# Nanobody interface edits against a Bacillota DUF2750 domain-containing protein

The site on this DUF2750 domain-containing protein from Bacillota posed a problem of mixed chemistry. Nonpolar side chains on its helices lay among acidic residues, so a binder had to cover greasy surface while accommodating carboxylates, which are costly to remove from water.

Target sequence: MNKKEFEAVLKVSAEIRYEYFIKKIVDYEEIWGLYDNGWVTTIDENKRVLIPLWPKKEFAEYCARNEWKETIAKSIDLYEFIEEWIPEMKKDKQSTSIFWNNKDSVYRTADNLINDIMLELENY

Starting nanobody (VHH) sequence: EVQLVESGGGLVQPGRSLTLSCAASGFPISIRRTGWYRQAPGKQRELVAAIFFRRIDYADSVKGRFTISRDNAKNSIYLQMNSLRPEDTALYYCAAFDVKLNLDYWGQGTQVTVSS

Backbone model:
Amino acid sequence: MNKKEFEAVLKVSAEIRYEYFIKKIVDYEEIWGLYDNGWVTTIDENKRVLIPLWPKKEFAEYCARNEWKETIAKSIDLYEFIEEWIPEMKKDKQSTSIFWNNKDSVYRTADNLINDIMLELENY
Amino acid sequence: EVQLVESGGGLVQPGRSLTLSCAASGFPISIRRTGWYRQAPGKQRELVAAIFFRRIDYADSVKGRFTISRDNAKNSIYLQMNSLRPEDTALYYCAAFDVKLNLDYWGQGTQVTVSS
């Protein structure tokens, strides 16, 4: 991805970045998180446990700063995510922070996220 | 009511071919992980082949010999079994898994026996 494209995607609204996320993870069949002896999680202002996720390695790496500076971007197979992560997240009442850009992200429950992923998969 | 009905089992000689069919009713298979499992006497049930959107999985023991396919219009999956071996003798089950609801559905099974 060239520098101008990368910077342009980071600057669009969180909602547009969410649409980009869904299309890219289904197209490439992979999702990116940050990892440091365990997958990174965070807690929002409402005390909800969130898993931050990105559509591409470069975007996750851009956010590996401050408290996340010792993390690495690590990929998750899309079908592993659907079949193993989603059920576990529902059981543990964990949600997701989609495409954090150091400013904002989209909040999605496991149920909302799986619905959107499966709808996009139907296009193929 | 959800129902999976297998057919196509039988007795065949080694090296021959057989096609199993599984007709689903009560839900669409197009949005579910569906597939074939088998259980030989005294053994655990094992995956043979499964299909979920674009992802197809095969057990190593059947790769290159077996092919799973899906016909969404007939709400059915199939297992084409070529170059059958005595080791393929088992009760073959059709199964569907609703990953969103975390629910499993199983057929009653169809017997495949590969013997001289």

All structures and outcomes here came from computation, and none was measured in the laboratory. Residues are numbered sequentially along each chain, without an antibody numbering scheme. Every edit was made in the nanobody, and each step was compared with the working design, the highest-ranked sequence up to that point.

1. p.Phe53Gly + p.Arg55Ala, both in CDR2, ranked far lower than the starting design. Phe53 had rested against target Met118, Leu121 and Glu122, while Arg55 had formed salt bridges with target Glu29 and Asp77 and touched Tyr79. The variant could not be placed reliably, and the cost of either truncation alone was unknown.

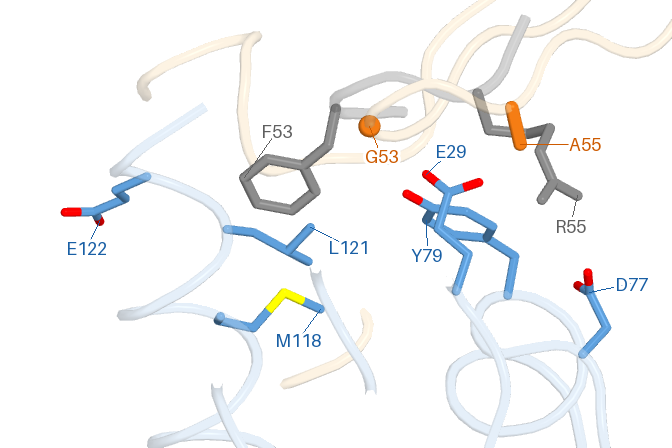
Close-up of p.Phe53Gly + p.Arg55Ala, with old side chains gray, new ones orange, and target Glu29, Asp77, Tyr79, Met118, Leu121 and Glu122 blue. Here and below, any dashes link polar atoms that lie close in one sampled model; the discussion ignores those that don't recur across predictions.

2. p.Phe52Leu in CDR2 was predicted to impair binding severely. The phenylalanine had spanned target Tyr79, Ile82, Glu83 and Met118, whereas leucine reached only Tyr79 and Glu83. Binder Phe53 also lost its contact with target Glu122. The smaller side chain probably left the nonpolar patch underfilled.

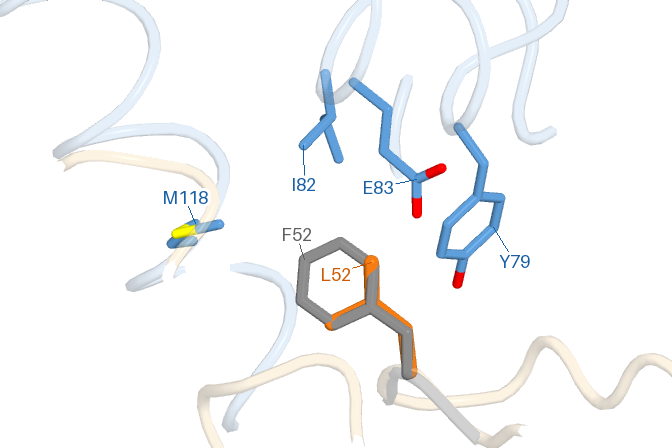
p.Phe52Leu beside target Tyr79, Ile82, Glu83 and Met118.

3. p.Phe52Pro + p.Lys100Asp ranked much lower and gave no dependable model of the complex. In CDR3, Lys100 had lain along target Ile114 and Met118, hydrogen bonding to Asn115 and, through its backbone, to Lys90. Losing the ring at 52, or bringing a short carboxylate to an acidic site, could each have contributed.

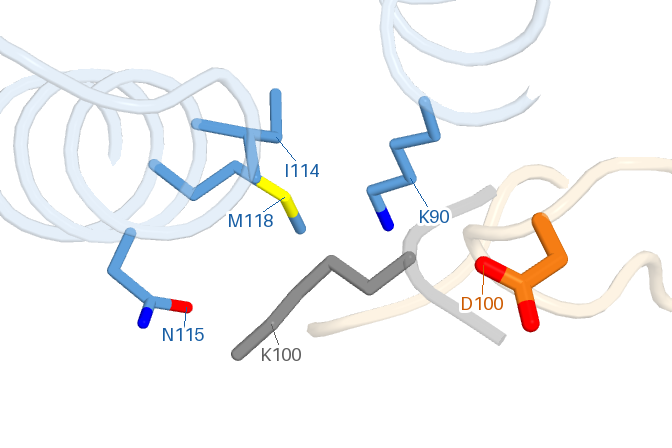
p.Lys100Asp laid onto the earlier pose, with target Lys90, Ile114, Asn115 and Met118.

4. With p.Arg54Thr in CDR2, the design ranked far lower. Arg54 had made a salt bridge with target Glu29, hydrogen bonded to the backbone of Val26, and leaned on Glu29 and Tyr124. Threonine, short and neutral, presumably could not supply this network, although the variant's placement was too uncertain to confirm that.

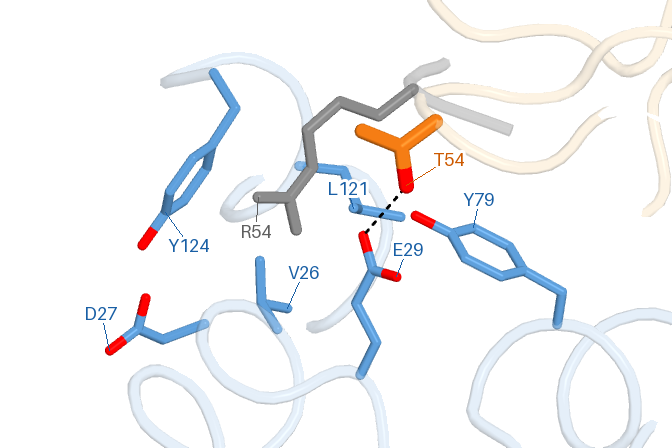
p.Arg54Thr near target Val26, Glu29 and Tyr124.

5. p.Arg54Phe was also predicted to impair binding greatly, and no credible arrangement emerged. A ring offered bulk but neither a charge for target Glu29 nor a hydrogen bond donor for Val26, suggesting that size alone was insufficient here.

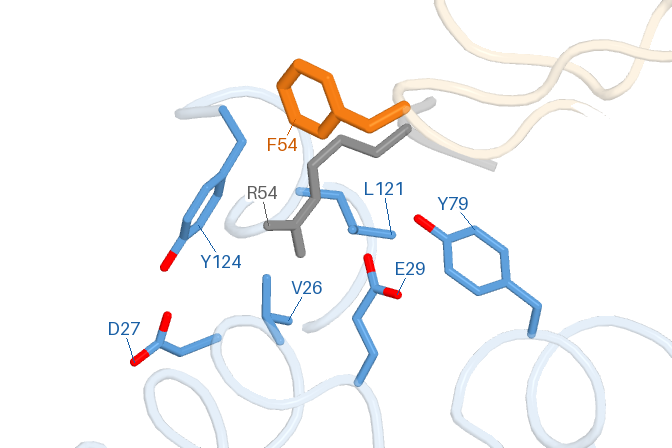
p.Arg54Phe superimposed on the earlier pose, near target Val26, Glu29 and Tyr124.

6. p.Lys100His ranked lower. Histidine kept the backbone hydrogen bond to target Lys90 and the contact with Ile114 but lost Asn115 and Met118. Binder Val99 also came away from target Met118. Lysine's flexible chain seemed better able to follow the helix surface.

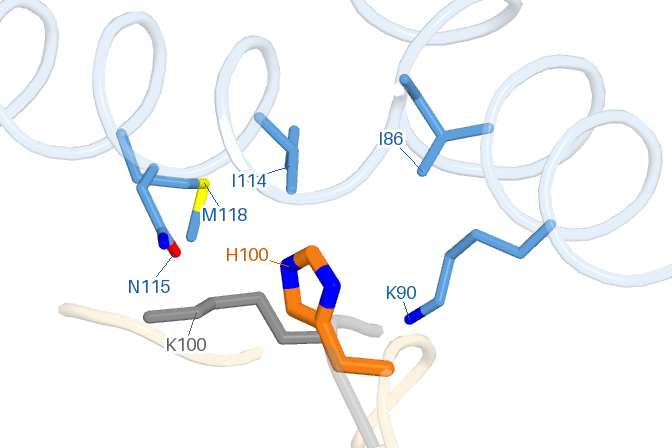
p.Lys100His among target Lys90, Ile114, Asn115 and Met118.

7. For p.Phe52Trp, the prediction was a large impairment of binding. No trustworthy placement replaced phenylalanine's fit against target Tyr79, Ile82, Glu83 and Met118. Together with the leucine result, this suggested a space that tolerated neither a smaller side chain nor a larger ring.

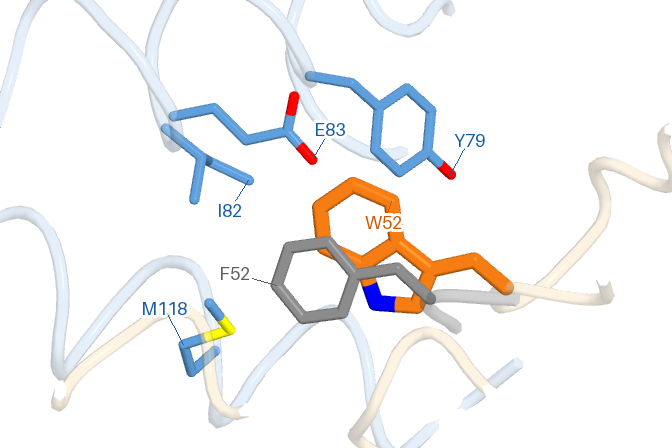
p.Phe52Trp with target Tyr79, Ile82, Glu83 and Met118.

8. p.Phe52Met + p.Val99Lys ranked far lower, leaving the complex poorly defined. Phe52 and CDR3 residue Val99 had both covered target Ile82 and Met118. Either removing the ring or putting a charge on that nonpolar surface might have been responsible.

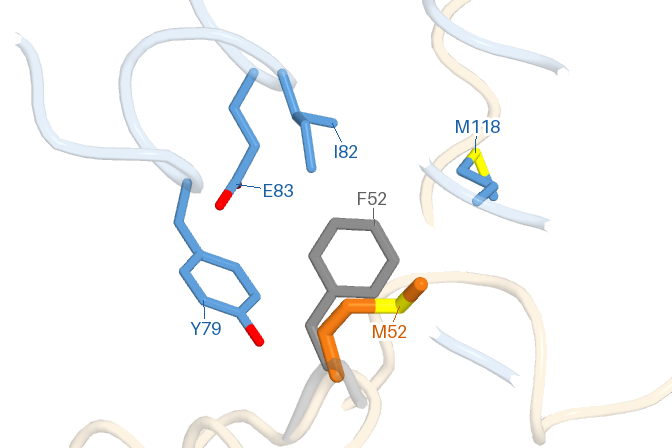
p.Phe52Met overlaid on the earlier pose, beside target Tyr79, Ile82, Glu83 and Met118.

9. p.Arg33Lys in CDR1 was predicted to improve binding and entered the working design. Lysine preserved arginine's salt bridge with target Glu83 and also packed against that residue. Its slimmer tip may have allowed a closer fit with the same charge.

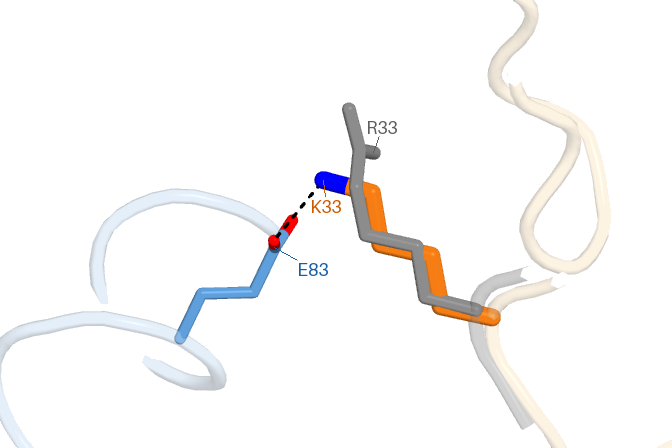
p.Arg33Lys next to target Glu83.

10. p.Arg54Lys + p.Val99Ile ranked far below the new working design. Lys54 retained the salt bridge to target Glu29 and a backbone hydrogen bond to Tyr79, but lost the bond to Val26 and the packing against Glu29 and Tyr124. Ile99 still touched target Ile82 but traded Met118 for Glu83, against which binder Lys33 no longer packed. Charge alone appeared unable to reproduce arginine's contacts, though either edit could have caused the fall in rank.

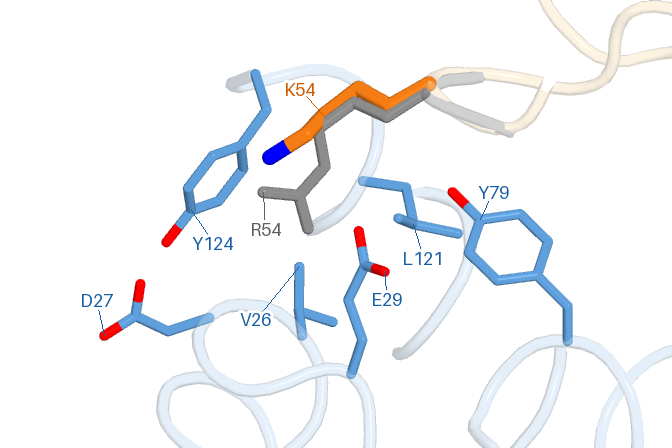
p.Arg54Lys among target Val26, Glu29, Tyr79 and Tyr124.

11. p.Phe52Trp + p.Arg55Ile was predicted to impair binding sharply, with no reliable geometry. Isoleucine could not form Arg55's salt bridges to target Glu29 and Asp77. However, tryptophan alone had already ranked far lower, so this step said little about position 55.

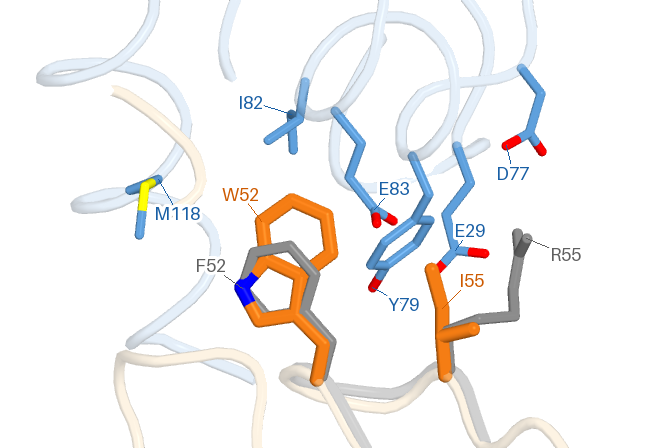
p.Phe52Trp + p.Arg55Ile laid onto the earlier pose, with target Glu29, Asp77, Tyr79 and Met118.

12. p.Arg32Leu + p.Asn102Glu ranked higher, and both edits were carried forward. In CDR3, Glu102 settled against target Pro87, whereas asparagine had made no lasting contact. The longer side chain may have supplied the reach. Position 32 in CDR1 had no persistent target partner before or after, so the contacts did not explain any share it had in the gain.

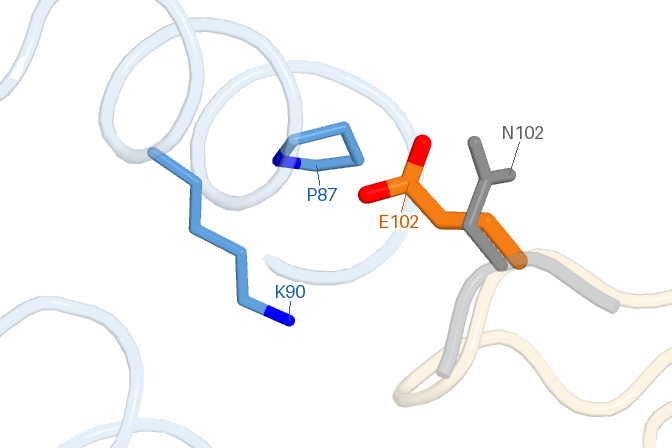
p.Asn102Glu near target Pro87 and Lys90.

13. p.Lys100Val + p.Glu102Ile was predicted to impair binding. Val100 held the backbone bond to target Lys90 and touched Met118 but lost Ile114 and Asn115. Ile102 still met target Pro87, and binder Phe52 regained a contact with target Met118 that the working design had lacked. As with histidine, the losses at 100 offered a plausible explanation, but an effect of removing the charge at 102 could not be excluded.

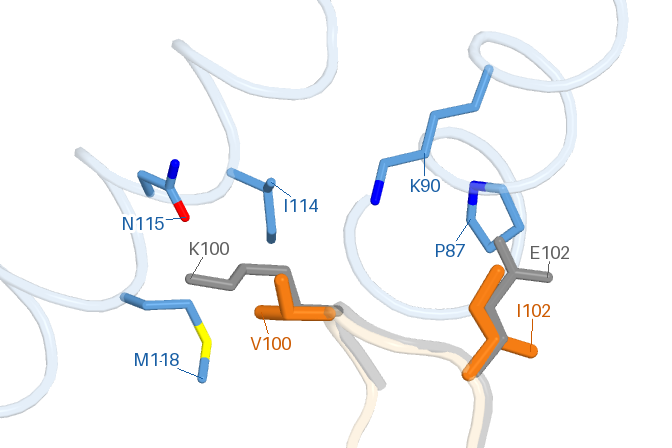
p.Lys100Val + p.Glu102Ile with target Pro87, Lys90, Ile114, Asn115 and Met118.

14. After p.Lys33Ser + p.Arg54Leu, the design ranked far lower and could not be positioned with confidence. The edits removed the positive partners of target Glu83 and Glu29, respectively. The result matched the other replacements of Arg54, leaving serine's own effect unresolved.

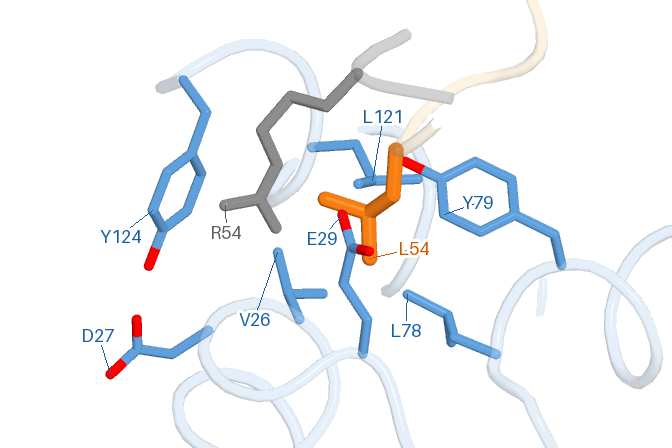
p.Arg54Leu superimposed on the earlier pose, near target Val26, Glu29, Tyr79 and Tyr124.

15. p.Phe52Val + p.Lys100Arg was predicted to impair binding heavily and yielded no convincing complex. Valine probably could not cover target Tyr79, Ile82 and Glu83 as the ring had. Whether arginine could take over lysine's contacts with target Ile114, Asn115 and Met118 remained open.

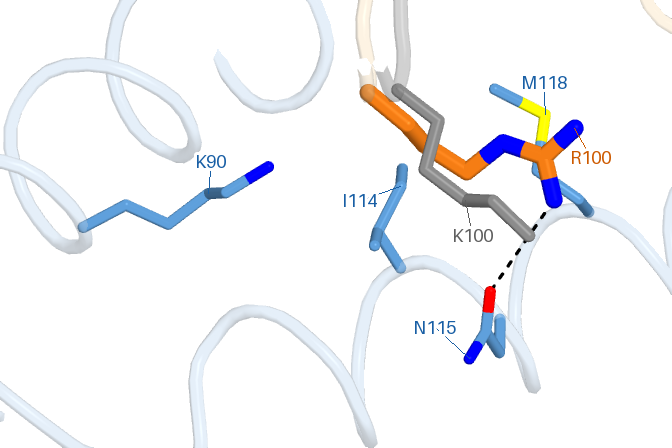
p.Lys100Arg beside target Lys90, Ile114, Asn115 and Met118.

16. p.Ile31Lys in CDR1 ranked higher and was kept. Isoleucine had simply rested against target Glu122, whereas lysine formed a salt bridge with it. Giving that carboxylate a charged partner was the likely source of the gain.

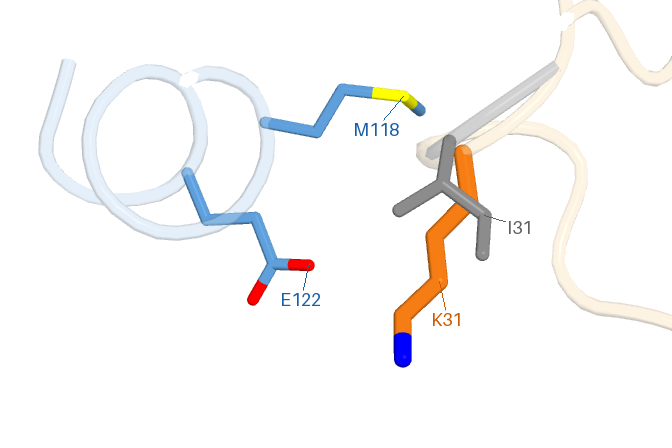
p.Ile31Lys with target Met118 and Glu122.

The best design overall carried p.Ile31Lys + p.Arg32Leu + p.Arg33Lys + p.Asn102Glu. It ranked far higher than the start, and its interface was predicted with confidence.

Final sequence: EVQLVESGGGLVQPGRSLTLSCAASGFPISKLKTGWYRQAPGKQRELVAAIFFRRIDYADSVKGRFTISRDNAKNSIYLQMNSLRPEDTALYYCAAFDVKLELDYWGQGTQVTVSS

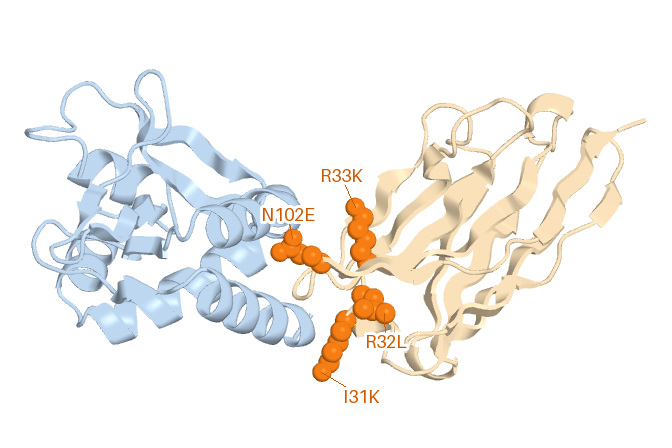
The whole final complex, with the target pale blue, the binder pale orange and side chains that differ from the start as orange spheres.

The predictions favored a closely fitted nonpolar center surrounded by positive side chains. Binder Phe52, Phe53 and Val99 covered the patch formed by target Tyr79, Ile82, Met118 and Leu121. Around it, binder Arg54 paired with target Glu29, Arg55 with Glu29 and Asp77, Lys33 with Glu83, and Lys31 with Glu122. Binder Lys100 combined packing with a hydrogen bond to target Asn115.

Single edits supported phenylalanine at 52, arginine at 54 and lysine at 31, 33 and 100, while the evidence for Leu32, Phe53, Arg55, Val99 and Glu102 came only from combined edits. The predictions disfavored resizing the ring at 52, replacing the guanidinium group at 54 and shortening the side chain at 100. They favored leaving the CDR2 contacts intact and refining the residues around them, especially where a lysine could reach a target glutamate.